The target is translation initiation factor IF-2 from Chloroflexota, possibly a single domain of it.

Target sequence: MIDDVKQAARQLTEPEQEEVTLGRATVLQIFPHGRRERIAGVRVTSGLMRRNARMIVSRRGEELFEGAVSSMRHFDDNVREIATNYEGGIVLDGFHDYEEGDIITCYELRAVAAH

Starting minibinder: SILKEIVYKLKKLYEKLKKKEISKEEVTEEIKKIYEETKKYLSELDEDDDPEYEILKNIAKELSKIINSGNLEEFLTYVRLLYIGFFQFLFSQ

Predicted structure:
Amino acid sequence: MIDDVKQAARQLTEPEQEEVTLGRATVLQIFPHGRRERIAGVRVTSGLMRRNARMIVSRRGEELFEGAVSSMRHFDDNVREIATNYEGGIVLDGFHDYEEGDIITCYELRAVAAH
Amino acid sequence: SILKEIVYKLKKLYEKLKKKEISKEEVTEEIKKIYEETKKYLSELDEDDDPEYEILKNIAKELSKIINSGNLEEFLTYVRLLYIGFFQFLFSQ
Repeated sequence: MIDDVKQAARQLTEPEQEEVTLGRATVLQIFPHGRRERIAGVRVTSGLMRRNARMIVSRRGEELFEGAVSSMRHFDDNVREIATNYEGGIVLDGFHDYEEGDIITCYELRAVAAH
Repeated sequence: SILKEIVYKLKKLYEKLKKKEISKEEVTEEIKKIYEETKKYLSELDEDDDPEYEILKNIAKELSKIINSGNLEEFLTYVRLLYIGFFQFLFSQ
């Protein structure tokens, strides 16, 4: 009884969120970007990569970084998203130690509707 | 600049291949010519004194891989990526 009430109260005061995977891209090239930063040249392999979403960098199945996008480009344009089978350039906020073959997973957090 | 000349040659070759205006054998021969030109420029550059050196070195490496594999889809993908990286390099100067 009391534990059920505490659980319900947490759900009312802490919004439930779920991770929604939007897409994945593979790092194919790495380009200089200023002094210590790098641009990941990627090919989107599934879904889409969205500028305002969050990114996870993985290598050989191990997560290396999770964070925000600093910029996203397609050709010479800044873009909001890059779709499957397109190439793009991604700069992450706080991670630049890319290697060829790294996987970048794009996801967002969405609130679960309370009924 | 030398980098601009190499990238434009690669872009022109890319366009011809996409339009099927050049055979796969001819594309491979043109890639070899651009590769050798790139290597020549690299042998004449000082890594510490030329900000274009790292990009030219990458071009030579990737063209060598494409020549050895014969996979022209890798060439098309690489040229698209190089164009993205080339513009960022120009604006970071």

All structures here are computed rather than measured, as is every verdict on whether a mutation strengthens binding, weakens it or leaves it alone.

What happens if the starting binder, our template, takes arginine in place of both Lys18 in helix 1 and Ile59 in helix 3?

Result: Predicted binding is far weaker. The model cannot dock this variant with confidence. Neither original residue steadily touches the target, so the contacts do not explain the loss.

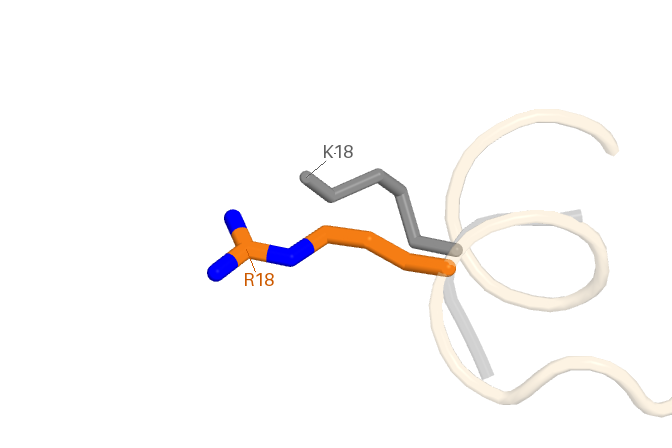
Arginine in place of Lys18, laid onto the template's pose, with the old side chain gray, the new one orange and no target residue (blue in these close-ups) near enough to draw. In every panel, a dashed line is a polar contact in that particular model; a bond that most other predictions lack is treated as absent in the text.

How does the template fare with leucine in place of Glu62 in helix 3 and lysine in place of Arg80 in helix 4?

Result: The pair is predicted to destabilize the complex greatly. Lys80 keeps arginine's salt bridge to the target's Glu87, but Leu62 only grazes the target's Gln29, to which glutamate hydrogen-bonds. The binder's Asn58 also leaves Gln29 for the backbone of the target's Ile30. Depriving that amide of polar partners may be the cost.

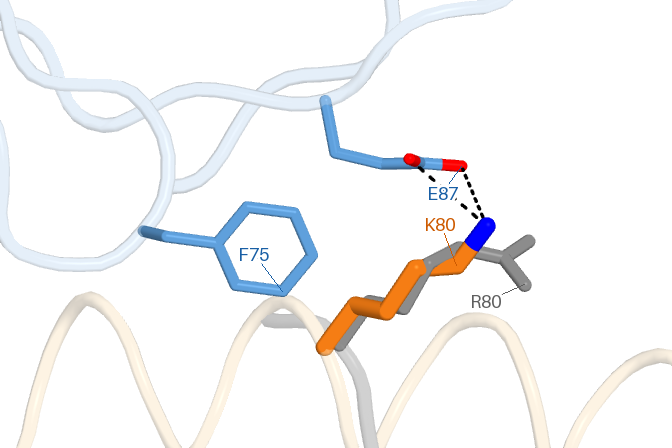
Lysine in place of Arg80, with the target's Phe75 and Glu87.

What about methionine in place of Asn58, phenylalanine in place of Lys61, aspartate in place of Glu62 and glycine in place of Leu82?

Result: This variant is much less likely to bind, by the model, and has no reliable pose. In the template, Asn58 and Glu62 hydrogen-bond to the target's Gln29, Lys61 pairs with its Glu100, and Leu82 rests on its Phe31. With all of them changed together, none can be singled out.

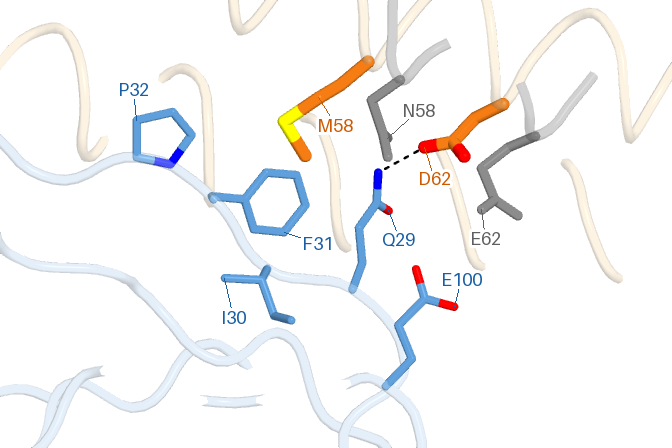
Methionine in place of Asn58 and aspartate in place of Glu62, with the target's Gln29, Phe31 and Glu100.

Late in helix 4, what comes of tyrosine in place of Phe87 and aspartate in place of Gln88?

Result: These mutations are expected to hurt. Tyr87 lies against the target's Asp76 just as phenylalanine does. Asp88, however, gives up glutamine's packing on the target's Ile39 and Arg73 and merely brushes its His33. A short, charged side chain probably covers this patch poorly.

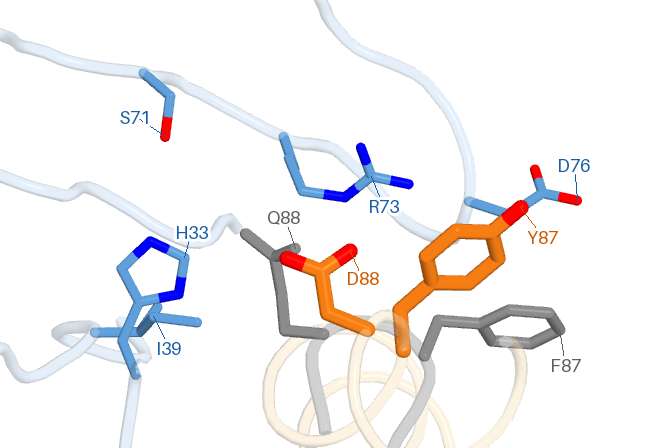
Aspartate in place of Gln88 and tyrosine in place of Phe87, with the target's His33, Ile39, Arg73 and Asp76.

And tyrosine in place of Ile84, with tryptophan in place of Phe87?

Result: The step is predicted to be harmless but no help, so the template stays. Tyr84 retains the target's Phe75 but loses its Glu87 and Gly88, while Trp87 leaves the target's Asp76 and finds no lasting partner. The binder's Phe86 picks up the target's Phe31 and Ile39, so gains and losses may cancel.

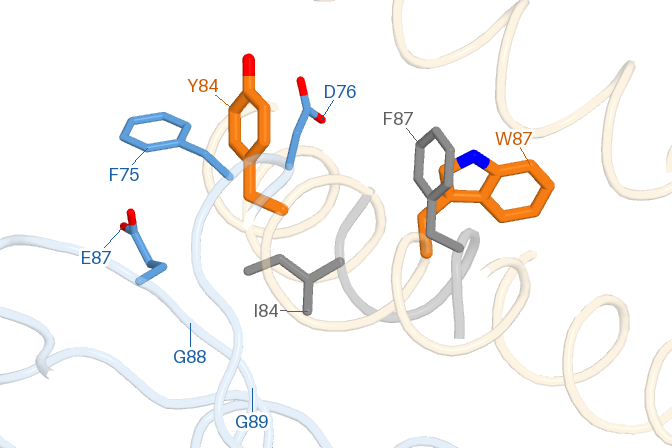
Tyrosine in place of Ile84 and tryptophan in place of Phe87, with the target's Phe75, Asp76, Glu87 and Gly88.

In the same helix, what follows from isoleucine in place of Leu81 and arginine in place of Ile84?

Result: The pair is predicted to be very harmful, and no dependable pose emerges. The template's Leu81 nestles among the target's Leu28, Gln29, Phe31, Gly41 and Glu87, with Ile84 nearby on the target's Phe75. Isoleucine's branch near the backbone may fit badly, or arginine may be hard to bury.

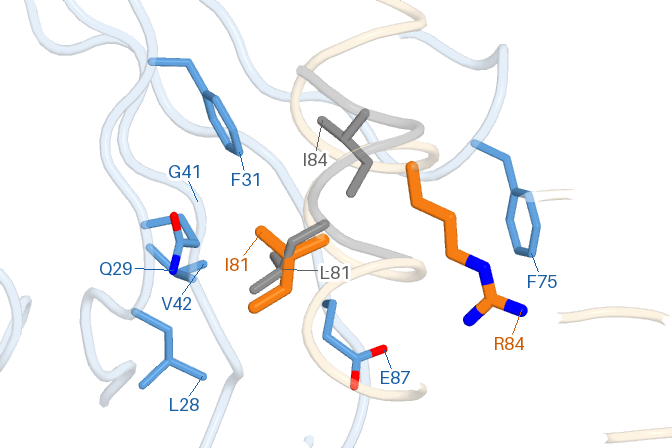
Isoleucine in place of Leu81 and arginine in place of Ile84, with the target's Leu28, Phe31, Phe75 and Glu87.

What if we use methionine in place of Leu81 and glutamate in place of Ile84?

Result: Predicted binding is again far weaker, with no settled placement. Methionine reshapes the side chain packed among the target's Leu28, Phe31 and Gly41, and glutamate would bring a like charge toward its Glu87. Both steps at these positions alter Leu81 and put a charge at 84, so the causes cannot be separated.

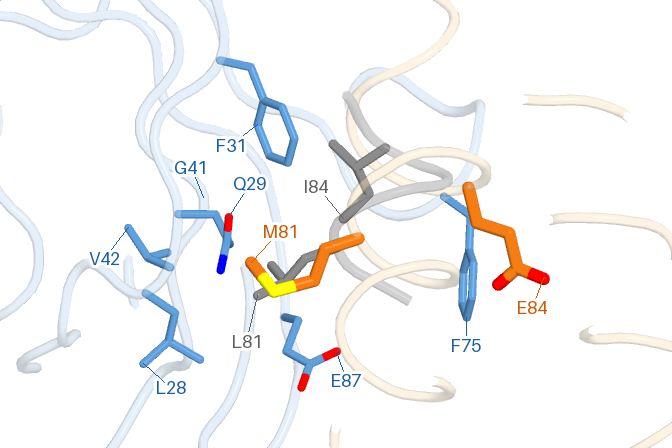
Methionine in place of Leu81 and glutamate in place of Ile84, with the target's Leu28, Phe31, Phe75 and Glu87.

What is the effect of aspartate in place of Glu47, asparagine in place of Glu62, isoleucine in place of Gln88 and tyrosine in place of Phe89?

Result: The set is predicted to stabilize the complex and becomes the template. Asn62 preserves the hydrogen bond to the target's Gln29 without holding a negative charge near its Glu100. Hydrophobic Ile88 keeps the target's Ile39 and Arg73 and adds its His33. Either could help, though neither is tested alone. Binder positions 47, in a loop, and 89 make no steady contact before or after.

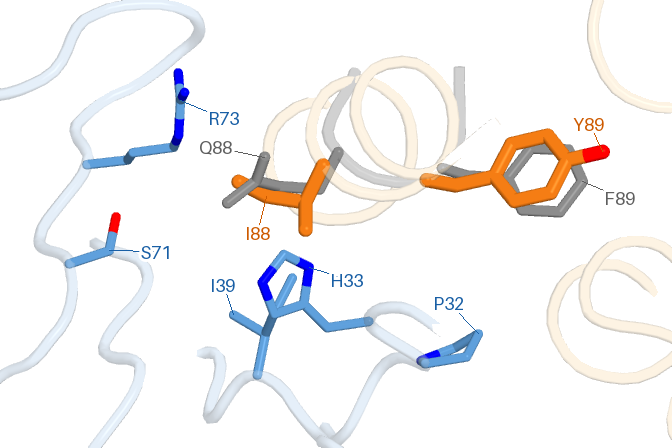
Isoleucine in place of Gln88 and tyrosine in place of Phe89, with the target's His33, Ile39 and Arg73.

Back in helix 3, what does phenylalanine in place of Ile55 do?

Result: The binder is more likely to bind, by the model, and Phe55 joins the template. Isoleucine reaches only the target's Pro32, whereas the ring spans its Phe31 as well. Aromatic rings pack well on proline and on each other, which plausibly explains the gain. The binder's Asn58 and Leu81 also settle onto Phe31, although its Ile88 loses the target's His33.

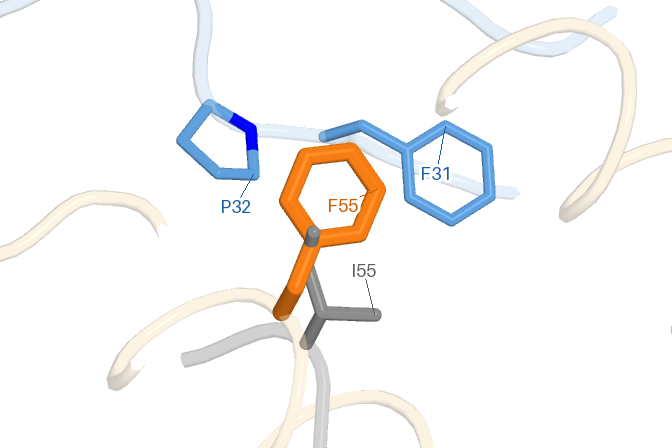
Phenylalanine in place of Ile55, with the target's Phe31 and Pro32.

One turn along, how does tyrosine in place of Asn58 fare?

Result: It is expected to hurt badly. Asparagine hydrogen-bonds to the target's Gln29 and lies against its Phe31. Tyrosine does neither, resting instead on the target's Ile30 and Pro32. The new packing seems a poor exchange for a compact, well-placed amide.

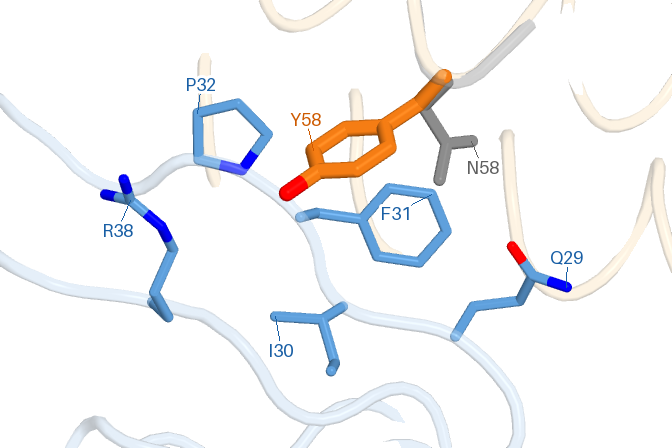
Tyrosine in place of Asn58, with the target's Gln29, Ile30, Phe31 and Pro32.

What happens with alanine in place of Phe55 and isoleucine in place of Lys61?

Result: A large destabilization of the complex is predicted. Ala55 falls short of the target's Phe31 and Pro32, and Ile61 cannot form lysine's salt bridge to its Glu100. Helix 3 thus loses both a hydrophobic and a charged hold, and either may matter.

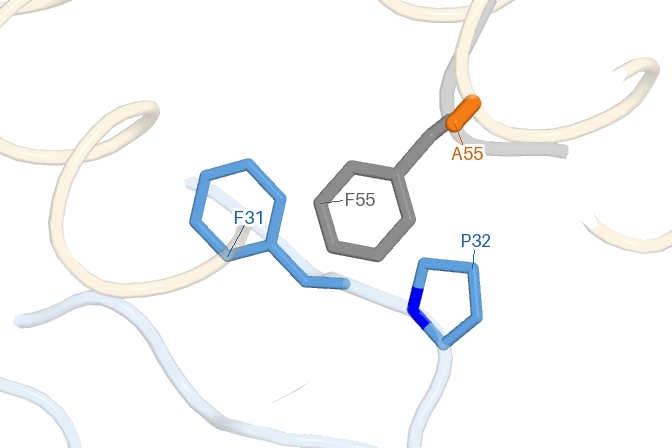
Alanine in place of Phe55, with the target's Phe31 and Pro32.

In the loop before helix 3, what about histidine in place of Asp49?

Result: Predicted binding is about the same, and the template keeps Asp49. Both side chains only skim the target's Arg35, so the negative charge apparently contributes little here.

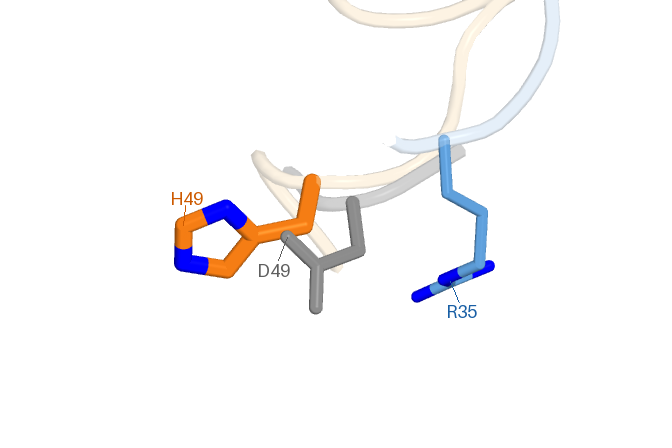
Histidine in place of Asp49, with the target's Arg35.

Early in helix 4, what comes of tyrosine in place of Thr77?

Result: The mutation is predicted to be very harmful. Threonine sits lightly beside the target's Leu28, Arg43 and Glu87, while tyrosine packs against Leu28. The ring may be too bulky for this spot, but the contacts give no clear explanation.

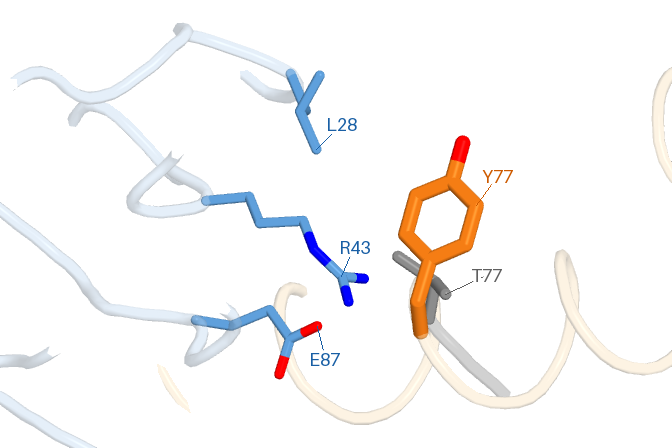
Tyrosine in place of Thr77, with the target's Leu28, Arg43 and Glu87.

How does the template respond to alanine in place of Asn58?

Result: Binding becomes much less likely, by the model. Alanine loses the hydrogen bond to the target's Gln29 and the contact with its Phe31. The binder's Lys61 also parts from the target's Glu100, and its Leu82 from Phe31. Since both larger and smaller replacements fare poorly, asparagine's polar amide appears to be what counts.

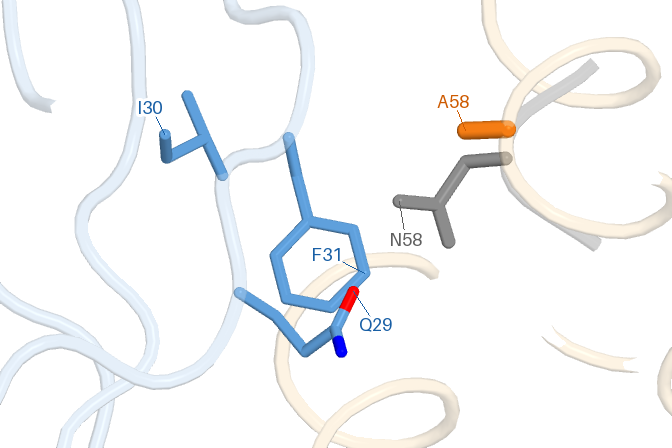
Alanine in place of Asn58, with the target's Gln29, Ile30 and Phe31.

What about alanine in place of Glu54 in helix 3, with phenylalanine in place of Leu82 in helix 4?

Result: Predicted binding is far weaker. Each position keeps its partner, 54 the target's Pro32 and 82 its Phe31. Yet the binder's Pro51 and Leu81 slip off Pro32 and Phe31, respectively, despite a new salt bridge from its Lys65 to the target's Glu100. The larger ring may crowd this patch, though Ala54 could also be responsible.

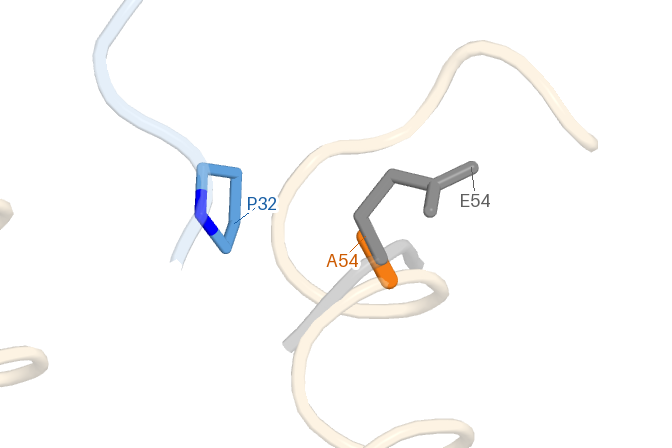
Alanine in place of Glu54, with the target's Pro32.

And isoleucine in place of Leu82, on its own?

Result: This is expected to hurt. Isoleucine still meets the target's Phe31, but the binder's Ile84 loses touch with the target's Arg73. The two isomers differ in branching, which suggests that leucine's particular shape helps seat helix 4.

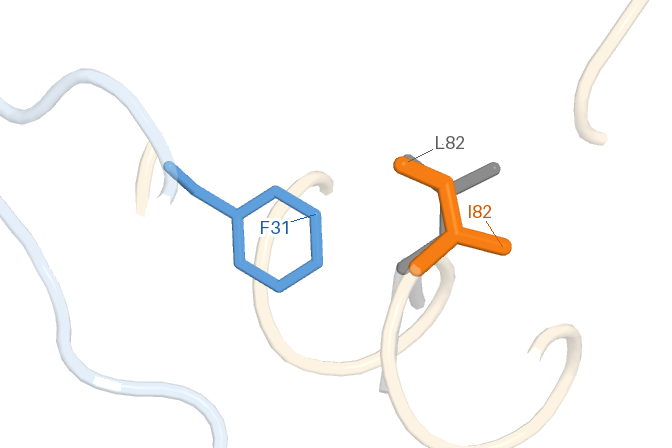
Isoleucine in place of Leu82, with the target's Phe31.

What follows from serine in place of Ile84 and leucine in place of Phe87?

Result: The pair is predicted to be helpful and enters the template. Isoleucine packs on the target's Arg73, His74, Phe75, Glu87 and Gly88. Serine keeps only Gly88 as a packing partner but hydrogen-bonds to the backbone of Phe75. Binder position 87 shifts from the target's Asp76 to its Arg73, and the binder's Lys11, Tyr14 and Tyr83 close around Phe75. The smaller side chains may together allow a snugger fit.

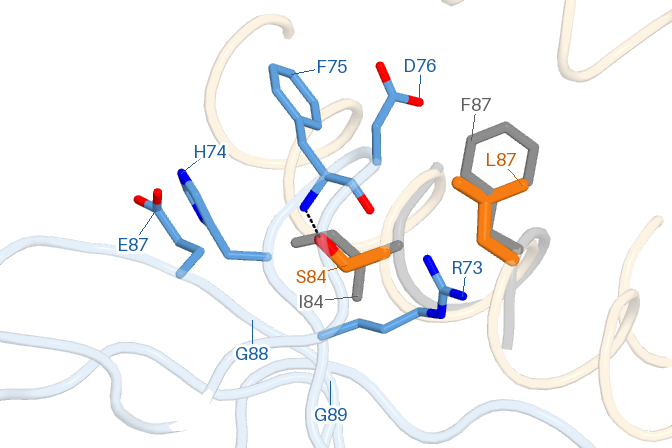
Serine in place of Ile84 and leucine in place of Phe87, with the target's Arg73, Phe75, Asp76 and Gly88.

This template is the best design overall, with a confidently modelled interface and far stronger predicted binding than the start. It carries Asp47, Phe55, Asn62, Ser84, Leu87, Ile88 and Tyr89.

Final sequence: SILKEIVYKLKKLYEKLKKKEISKEEVTEEIKKIYEETKKYLSELDDDDDPEYEFLKNIAKNLSKIINSGNLEEFLTYVRLLYSGFLIYLFSQ

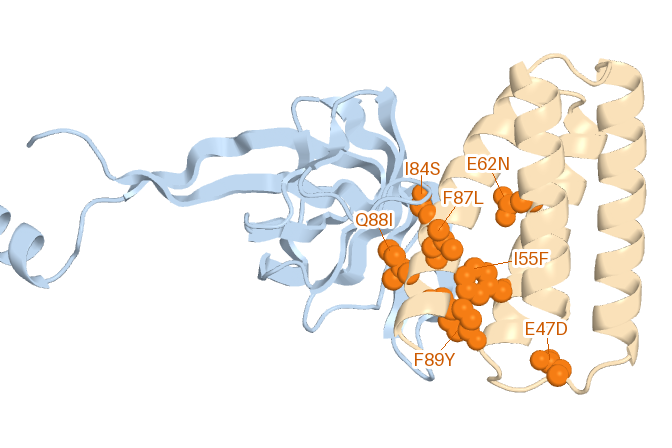
The whole final complex, with the target pale blue, the binder pale orange and side chains that differ from the start as orange spheres.

So what does this target want? The predictions favor a binder whose helices 3 and 4 cover the target's Phe31 and Pro32, with an aromatic ring at binder position 55 and leucines at 81 and 82. They favor compact amides at 58 and 62 to hydrogen-bond with the target's Gln29. The best design also keeps Lys61 and Arg80, paired with the target's Glu100 and Glu87, respectively.

Further along helix 4, the model favors a hydrophobic side chain at 88 over the target's Ile39 and Arg73, and serine at 84 to meet the backbone of the target's Phe75, together with leucine at 87. The evidence is firmest for binder positions 55, 58, 77 and 82, which are each changed alone.

The predictions argue against replacing Asn58, putting a bulky ring at 77 or reshaping Leu82. Less certainly, because these mutations come in combination, they discourage altering Leu81, placing a charge at 84 or 88, and removing the polar group at 62.